# Substitutions in a minibinder against a Thermomonosporaceae flavoprotein

The starting design is a 63-residue minibinder that rests its second and third helices against a flavoprotein from Thermomonosporaceae. All structures and binding outcomes here are computational predictions, and none has been measured.

Target sequence: MNKVLYLIVCGAAPAPYADRLVKLAREQSWDVWVVGTPASRDFADFKALQEASGHPVRDSYKRPGEADVGMPGADAVVVAPATMNTIGKWANGICDTLATGILGESFAFNVPLVVLPFVSDAQAANPAYVRNVQFLQDCGVLFPVGIGRPGRVRDFPWEAALKALG

Starting binder sequence: MSEEEEFEEFMRLLRELKRDAKNGRYPISLKELLKLFKRHPENMDFEEWELFEEVYEAFKRNQ

Co-folded model of the target and the binder:
């Protein structure tokens, strides 16, 4: 049985290309389950992500009475692209969506947690962002490419997340 | 038209749509704006994304 990777996709410009990470992970025998933040719904290609992963993409909790898709337990969690908003919610225990609910529980999973941010220089210099990233790092969250320096979307470092997972 | 020319045209359109939104005008739908975005995001840097996001939020609030 393949190891399970949770991929949390946030609403930022690299989101349309998150299937690249899914494909690379599956080449390394990961069973990838994708969860989008609400903001990602307009930008991420949920159809491409479902095709690449082989699983439905979730962006919300199930409504009462809806069938449960059922996600297996995670062996690793990657947040890519990660926004300042999601990092802030994660660091401060705000669990107001399916994505942030998973992140709020993620420390109890005892598995690798990896973040690839997509933030501006101004956001990266924000004292609250710096504090929130430091808190997550102190909790063992990996930032393999640092806290964020944007380039072009085409150069977003998807592969770094998998290298961090080893 | 090359992908670079199409991207430059999209960025020009975004600047026009920003001005339109400041004047209370929304000449295309949010759905049409997102279709244009999805053809061009690879060439964006963060500042170009910021412009898009500003326009997107203005159009979203007016839906």

The binder's L34, F37, W49, F52 and Y56 gather around target F43. Binder F46 lies against target F118, V119, S120 and Q123, while binder E42, N43 and M44 hydrogen-bond to the target loop spanning R152 to R154. Each candidate carries substitutions in the best binder so far, called the parent.

## F52R

Replacing F52 in helix 3 with arginine makes predicted binding much weaker. The original ring lies against target F43, and the candidate cannot be placed reliably. A charged side chain probably suits this nonpolar cluster poorly.

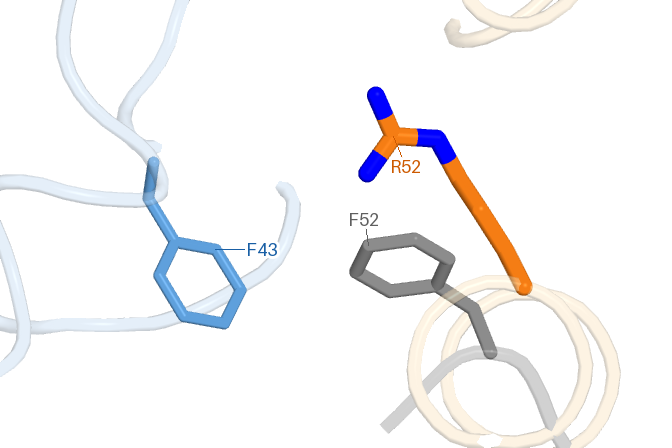
F52R beside target F43, with the old side chain gray, the new one orange and target residues blue. Dashes in these pictures mark polar contacts in a single prediction; a bond that most other predictions lack is treated as absent in the text.

## W49M

W49M, also in helix 3, has a large negative predicted effect. Tryptophan spans target G11, A12, A13, F43 and F118, whereas methionine yields no dependable binding geometry. A flexible chain may be unable to stand in for the broad, rigid indole ring.

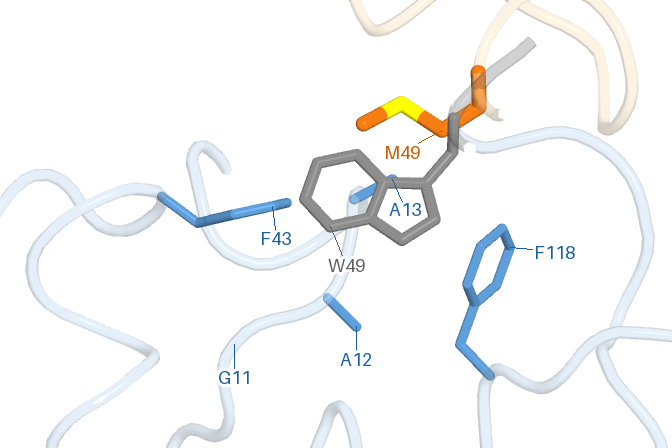
W49M with target G11, A12, A13, F43 and F118.

## F46V, W49K and Y56L

Together, F46V, W49K and Y56L sharply weaken predicted binding. Helix 3 gives up three rings that contact the target around F118 and F43, including the tyrosine that hydrogen-bonds to target D42. The binder's placement becomes uncertain, and the three contributions cannot be separated.

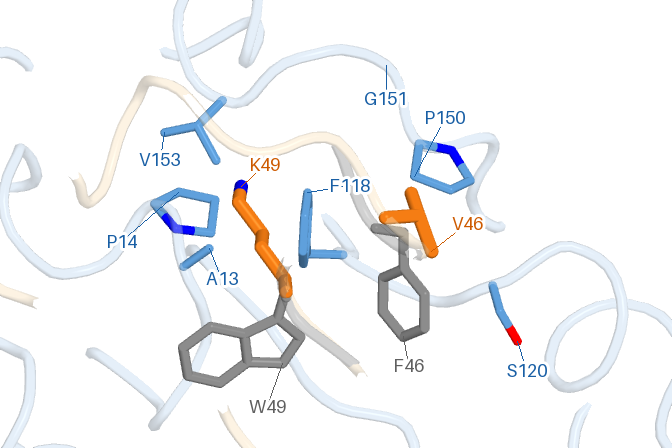
W49K and F46V, overlaid on the parent's pose, near target A13, F118 and S120.

## K31E, F46Y and E53M

Predicted binding is stronger with K31E, F46Y and E53M, and this candidate becomes the parent. Y46 keeps the ring contacts with target F118, V119 and S120 and adds a hydrogen bond to target Q123. M53 reaches target F43, where glutamate made no lasting contact, while position 31 stays out of the interface. Either new interaction could contribute.

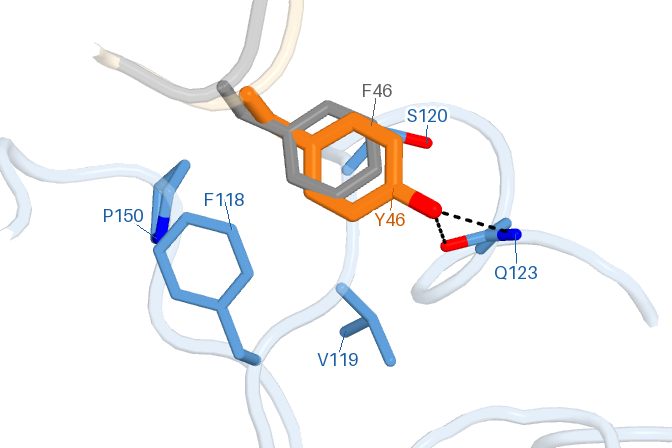
F46Y with target F118, V119, S120 and Q123.

## E42I, Y46F and W49M

The predicted effect of E42I, Y46F and W49M is strongly negative. The candidate lacks the carboxylate that pairs with target R20 in the parent, the hydroxyl available to target Q123, and the indole. No reliable complex emerges, as with W49M alone, so that substitution may be enough to explain the loss.

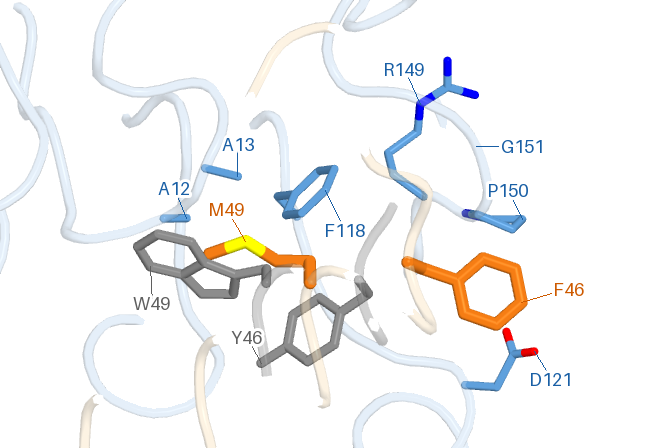
Y46F and W49M near target A12, A13, F118 and D121.

## W49V

W49V weakens predicted binding. Valine still touches target A13 and F118 but misses A12 and F43, and binder Y46 trades target F118 and V119 for D121. The indole's coverage appears useful, although size alone cannot explain why valine costs less here than methionine does in the starting design.

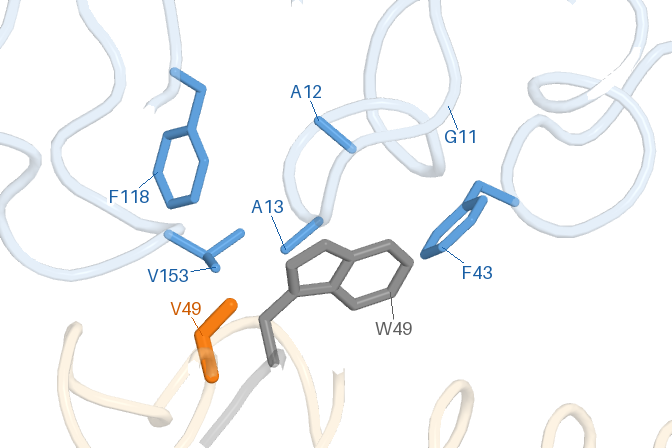
W49V with target A12, A13, F43 and F118.

## P41N, W49F and K60S

Combining P41N, W49F and K60S has a negative predicted effect. Phenylalanine retains target A12 and A13 but loses F43 and F118. N41 stays against target Y17 and adds a hydrogen bond to the target A13 backbone, while position 60 makes no lasting contact. The smaller ring is a plausible cause, though it is not tested alone.

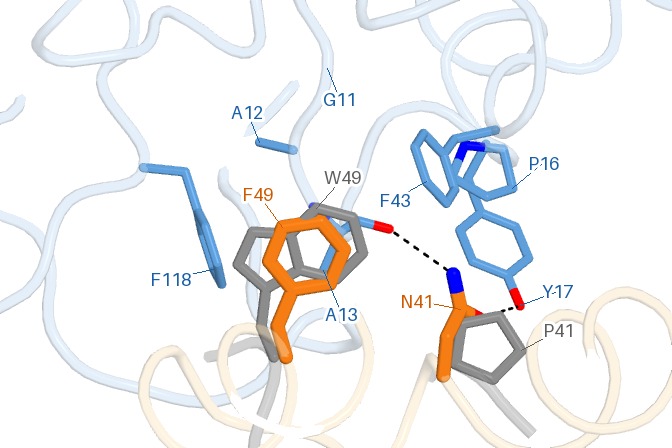
W49F and P41N near target A12, A13, Y17, F43 and F118.

## E42W, M44Y and F52H

Predicted binding is far weaker with E42W, M44Y and F52H. W42 only grazes the target, giving up glutamate's salt bridge to target R20 and backbone hydrogen bond with R154. Y44, in the binder's loop, keeps its backbone bond with target V153, and the more polar H52 still meets target F43. Contacts gained elsewhere apparently do not compensate for the disruption.

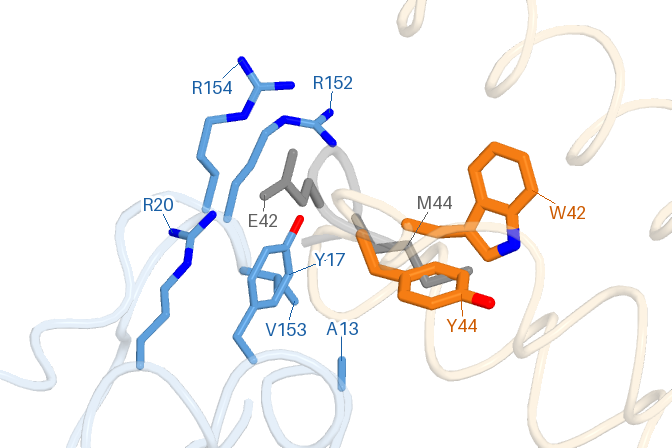
E42W and M44Y with target Y17, R20, V153 and R154.

## N23R and E48D

N23R with E48D has a positive predicted effect, and both are carried forward. Position 23 in helix 1 makes no lasting target contact with either side chain. In helix 3, D48 brushes target R152, which the parent's E48 does not steadily reach. So small a contact change leaves the gain unexplained.

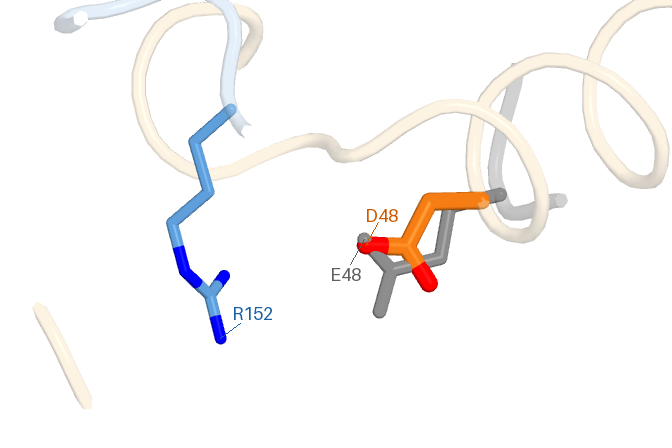
E48D beside target R152.

## Y46L

With Y46L, predicted binding is weaker. Leucine preserves contact with target F118, V119 and S120 but loses Q123, and a new hydrogen bond from binder E50 to target S120 does not make up the difference. This suggests that tyrosine's reach and hydroxyl are useful here.

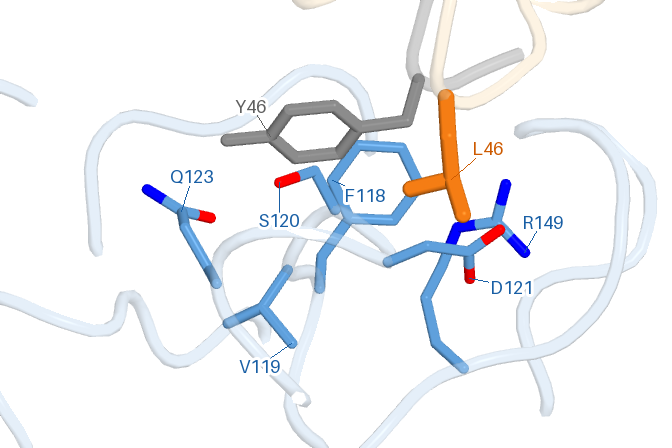
Y46L with target F118, V119, S120 and Q123.

## E42Q and M44R

The pair E42Q and M44R greatly weakens predicted binding. Neutral glutamine stays against target Y17 but cannot form the salt bridge to R20. Both backbone hydrogen bonds, to target V153 and R154, also disappear. Binder R44 may additionally be repelled by target R152 and R154.

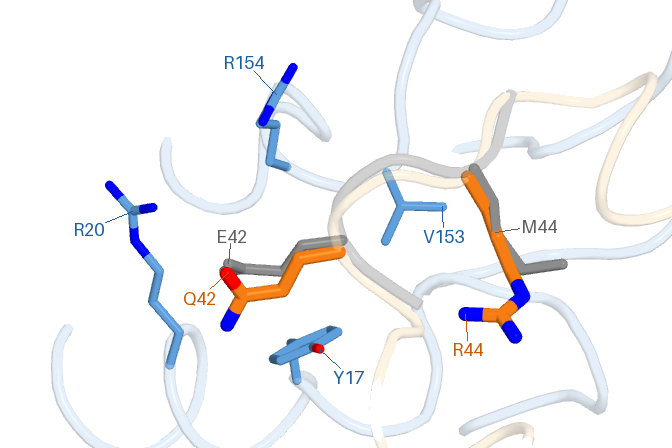
E42Q and M44R with target Y17, R20, V153 and R154.

## E42S, E50Q and Y56A

For E42S, E50Q and Y56A, the predicted effect is large and negative. Serine keeps the backbone bond with target R154 but loses the R20 salt bridge. Alanine gives up tyrosine's hydrogen bond to target D42 and its contact with F43. Position 50 has no lasting contact before or after, making the other two substitutions likelier causes.

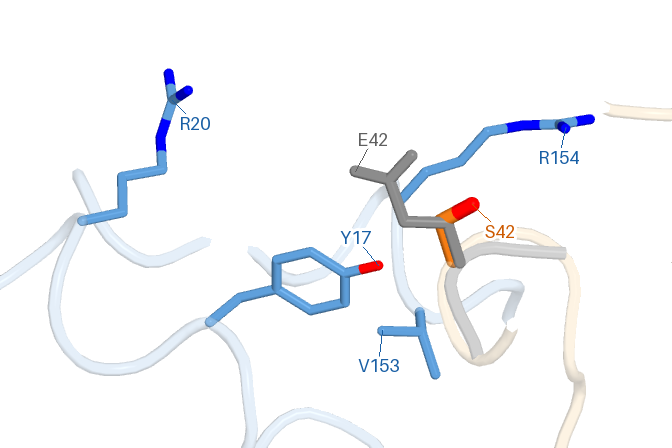
E42S with target Y17, R20, V153 and R154.

## L34S, F37Y and E47N

A candidate carrying L34S, F37Y and E47N shows much weaker predicted binding. In helix 2, small, polar S34 no longer reaches target D42 or F43, and binder K38 loses its bond to the target D42 backbone. Y37 keeps its ring contacts and adds a bond to the target A13 backbone, while position 47 remains outside the interface. Losing leucine's nonpolar contact may outweigh that addition.

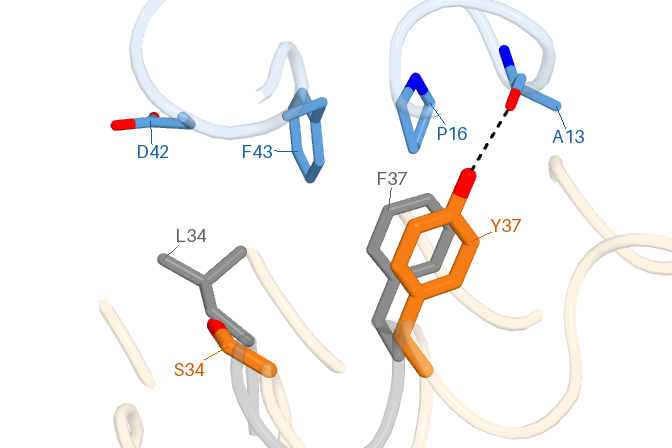
F37Y and L34S with target A13, P16, D42 and F43.

## L34M, F37L and K38R

L34M, F37L and K38R have a strongly negative predicted effect. M34 keeps target F43 but loses D42, L37 loses target P16 and only skims F43, and R38 lacks lysine's bond to the target D42 backbone. Each substitution preserves nonpolar character or charge, so this face of helix 2 seems to depend on shape as well.

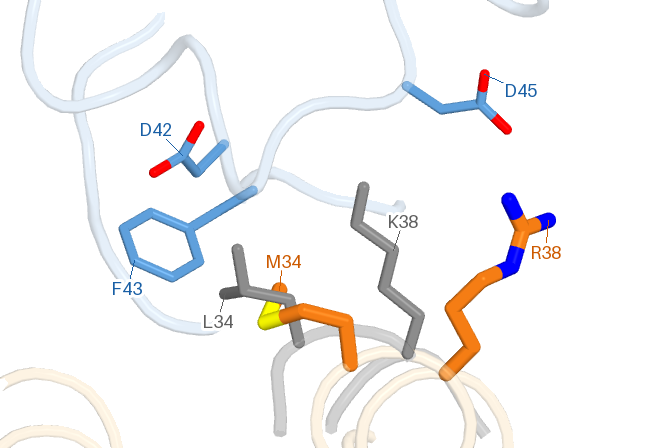
K38R and L34M with target residues D42, F43 and D45.

## F52Y

Adding a hydroxyl through F52Y weakens predicted binding. The ring still meets target F43, but binder K38 loses its bond to the target D42 backbone as binder F37 gains contact with target A13. Alongside the arginine and histidine candidates, this suggests that position 52 prefers a fully nonpolar side chain.

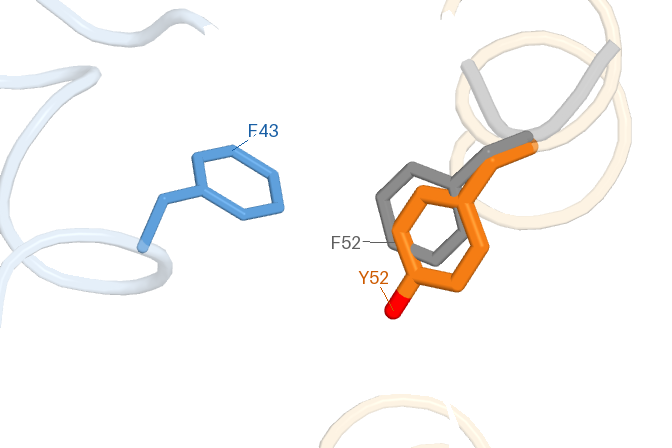
F52Y beside target F43.

## P41A

P41A strengthens predicted binding and joins the parent. Alanine touches target Y17 as proline does, but the backbones of binder K38 and E42 now hydrogen-bond to that tyrosine, and binder F37 reaches target A13. Removing proline's constraint may let the end of helix 2 settle more closely against the target.

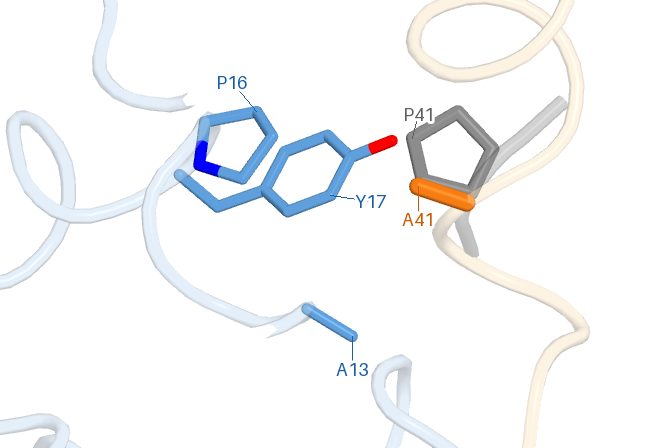
P41A with target A13, P16 and Y17.

## N43E and D45Y

N43E with D45Y leaves predicted binding essentially unchanged, so the parent is retained. E43 replaces a hydrogen bond to target R154 with salt bridges to R152 and R154. In the binder's loop, Y45 turns glancing contacts into firmer ones with target G151 and R152, including a hydrogen bond to the latter. The cost of stripping water from these polar groups may offset the added interactions.

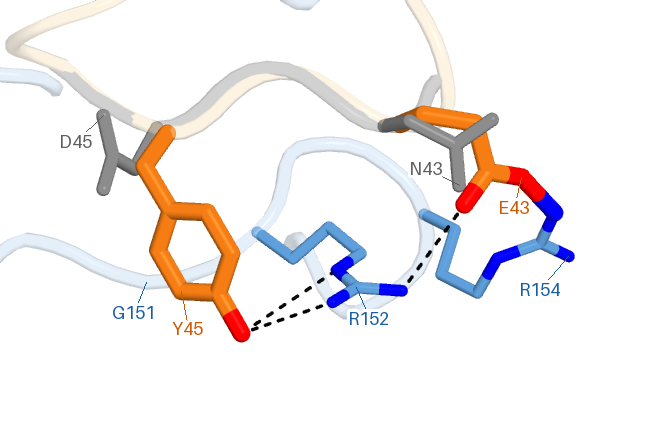
D45Y and N43E with target G151, R152 and R154.

## The resulting design and what the predictions favor

The best design is the P41A candidate, which also inherits N23R, K31E, F46Y, E48D and E53M. Its interface is confidently modelled, and its predicted binding is much stronger than that of the starting design.

Final binder sequence: MSEEEEFEEFMRLLRELKRDAKRGRYPISLEELLKLFKRHAENMDYEDWELFMEVYEAFKRNQ

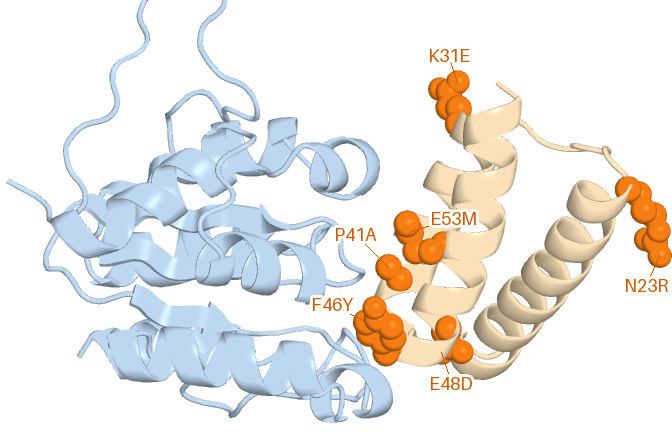
The final complex, with the target pale blue, the binder pale orange and side chains that differ from the start as orange spheres.

The predictions favor a largely nonpolar enclosure for target F43, built from binder L34, F37, W49, F52, M53 and Y56. Single substitutions support tryptophan at binder position 49, phenylalanine at 52, tyrosine at 46 to reach target Q123, and alanine over proline at 41.

On the polar side, they favor binder K38 bonded to the target D42 backbone, E42 paired with target R20, and intact backbone bonds to target V153 and R154, although positions 38, 42 and 44 change only in combinations. They disfavor shrinking the interface aromatics or adding polarity at position 52, and extra contacts with the target's arginine-bearing loop do not necessarily strengthen predicted binding.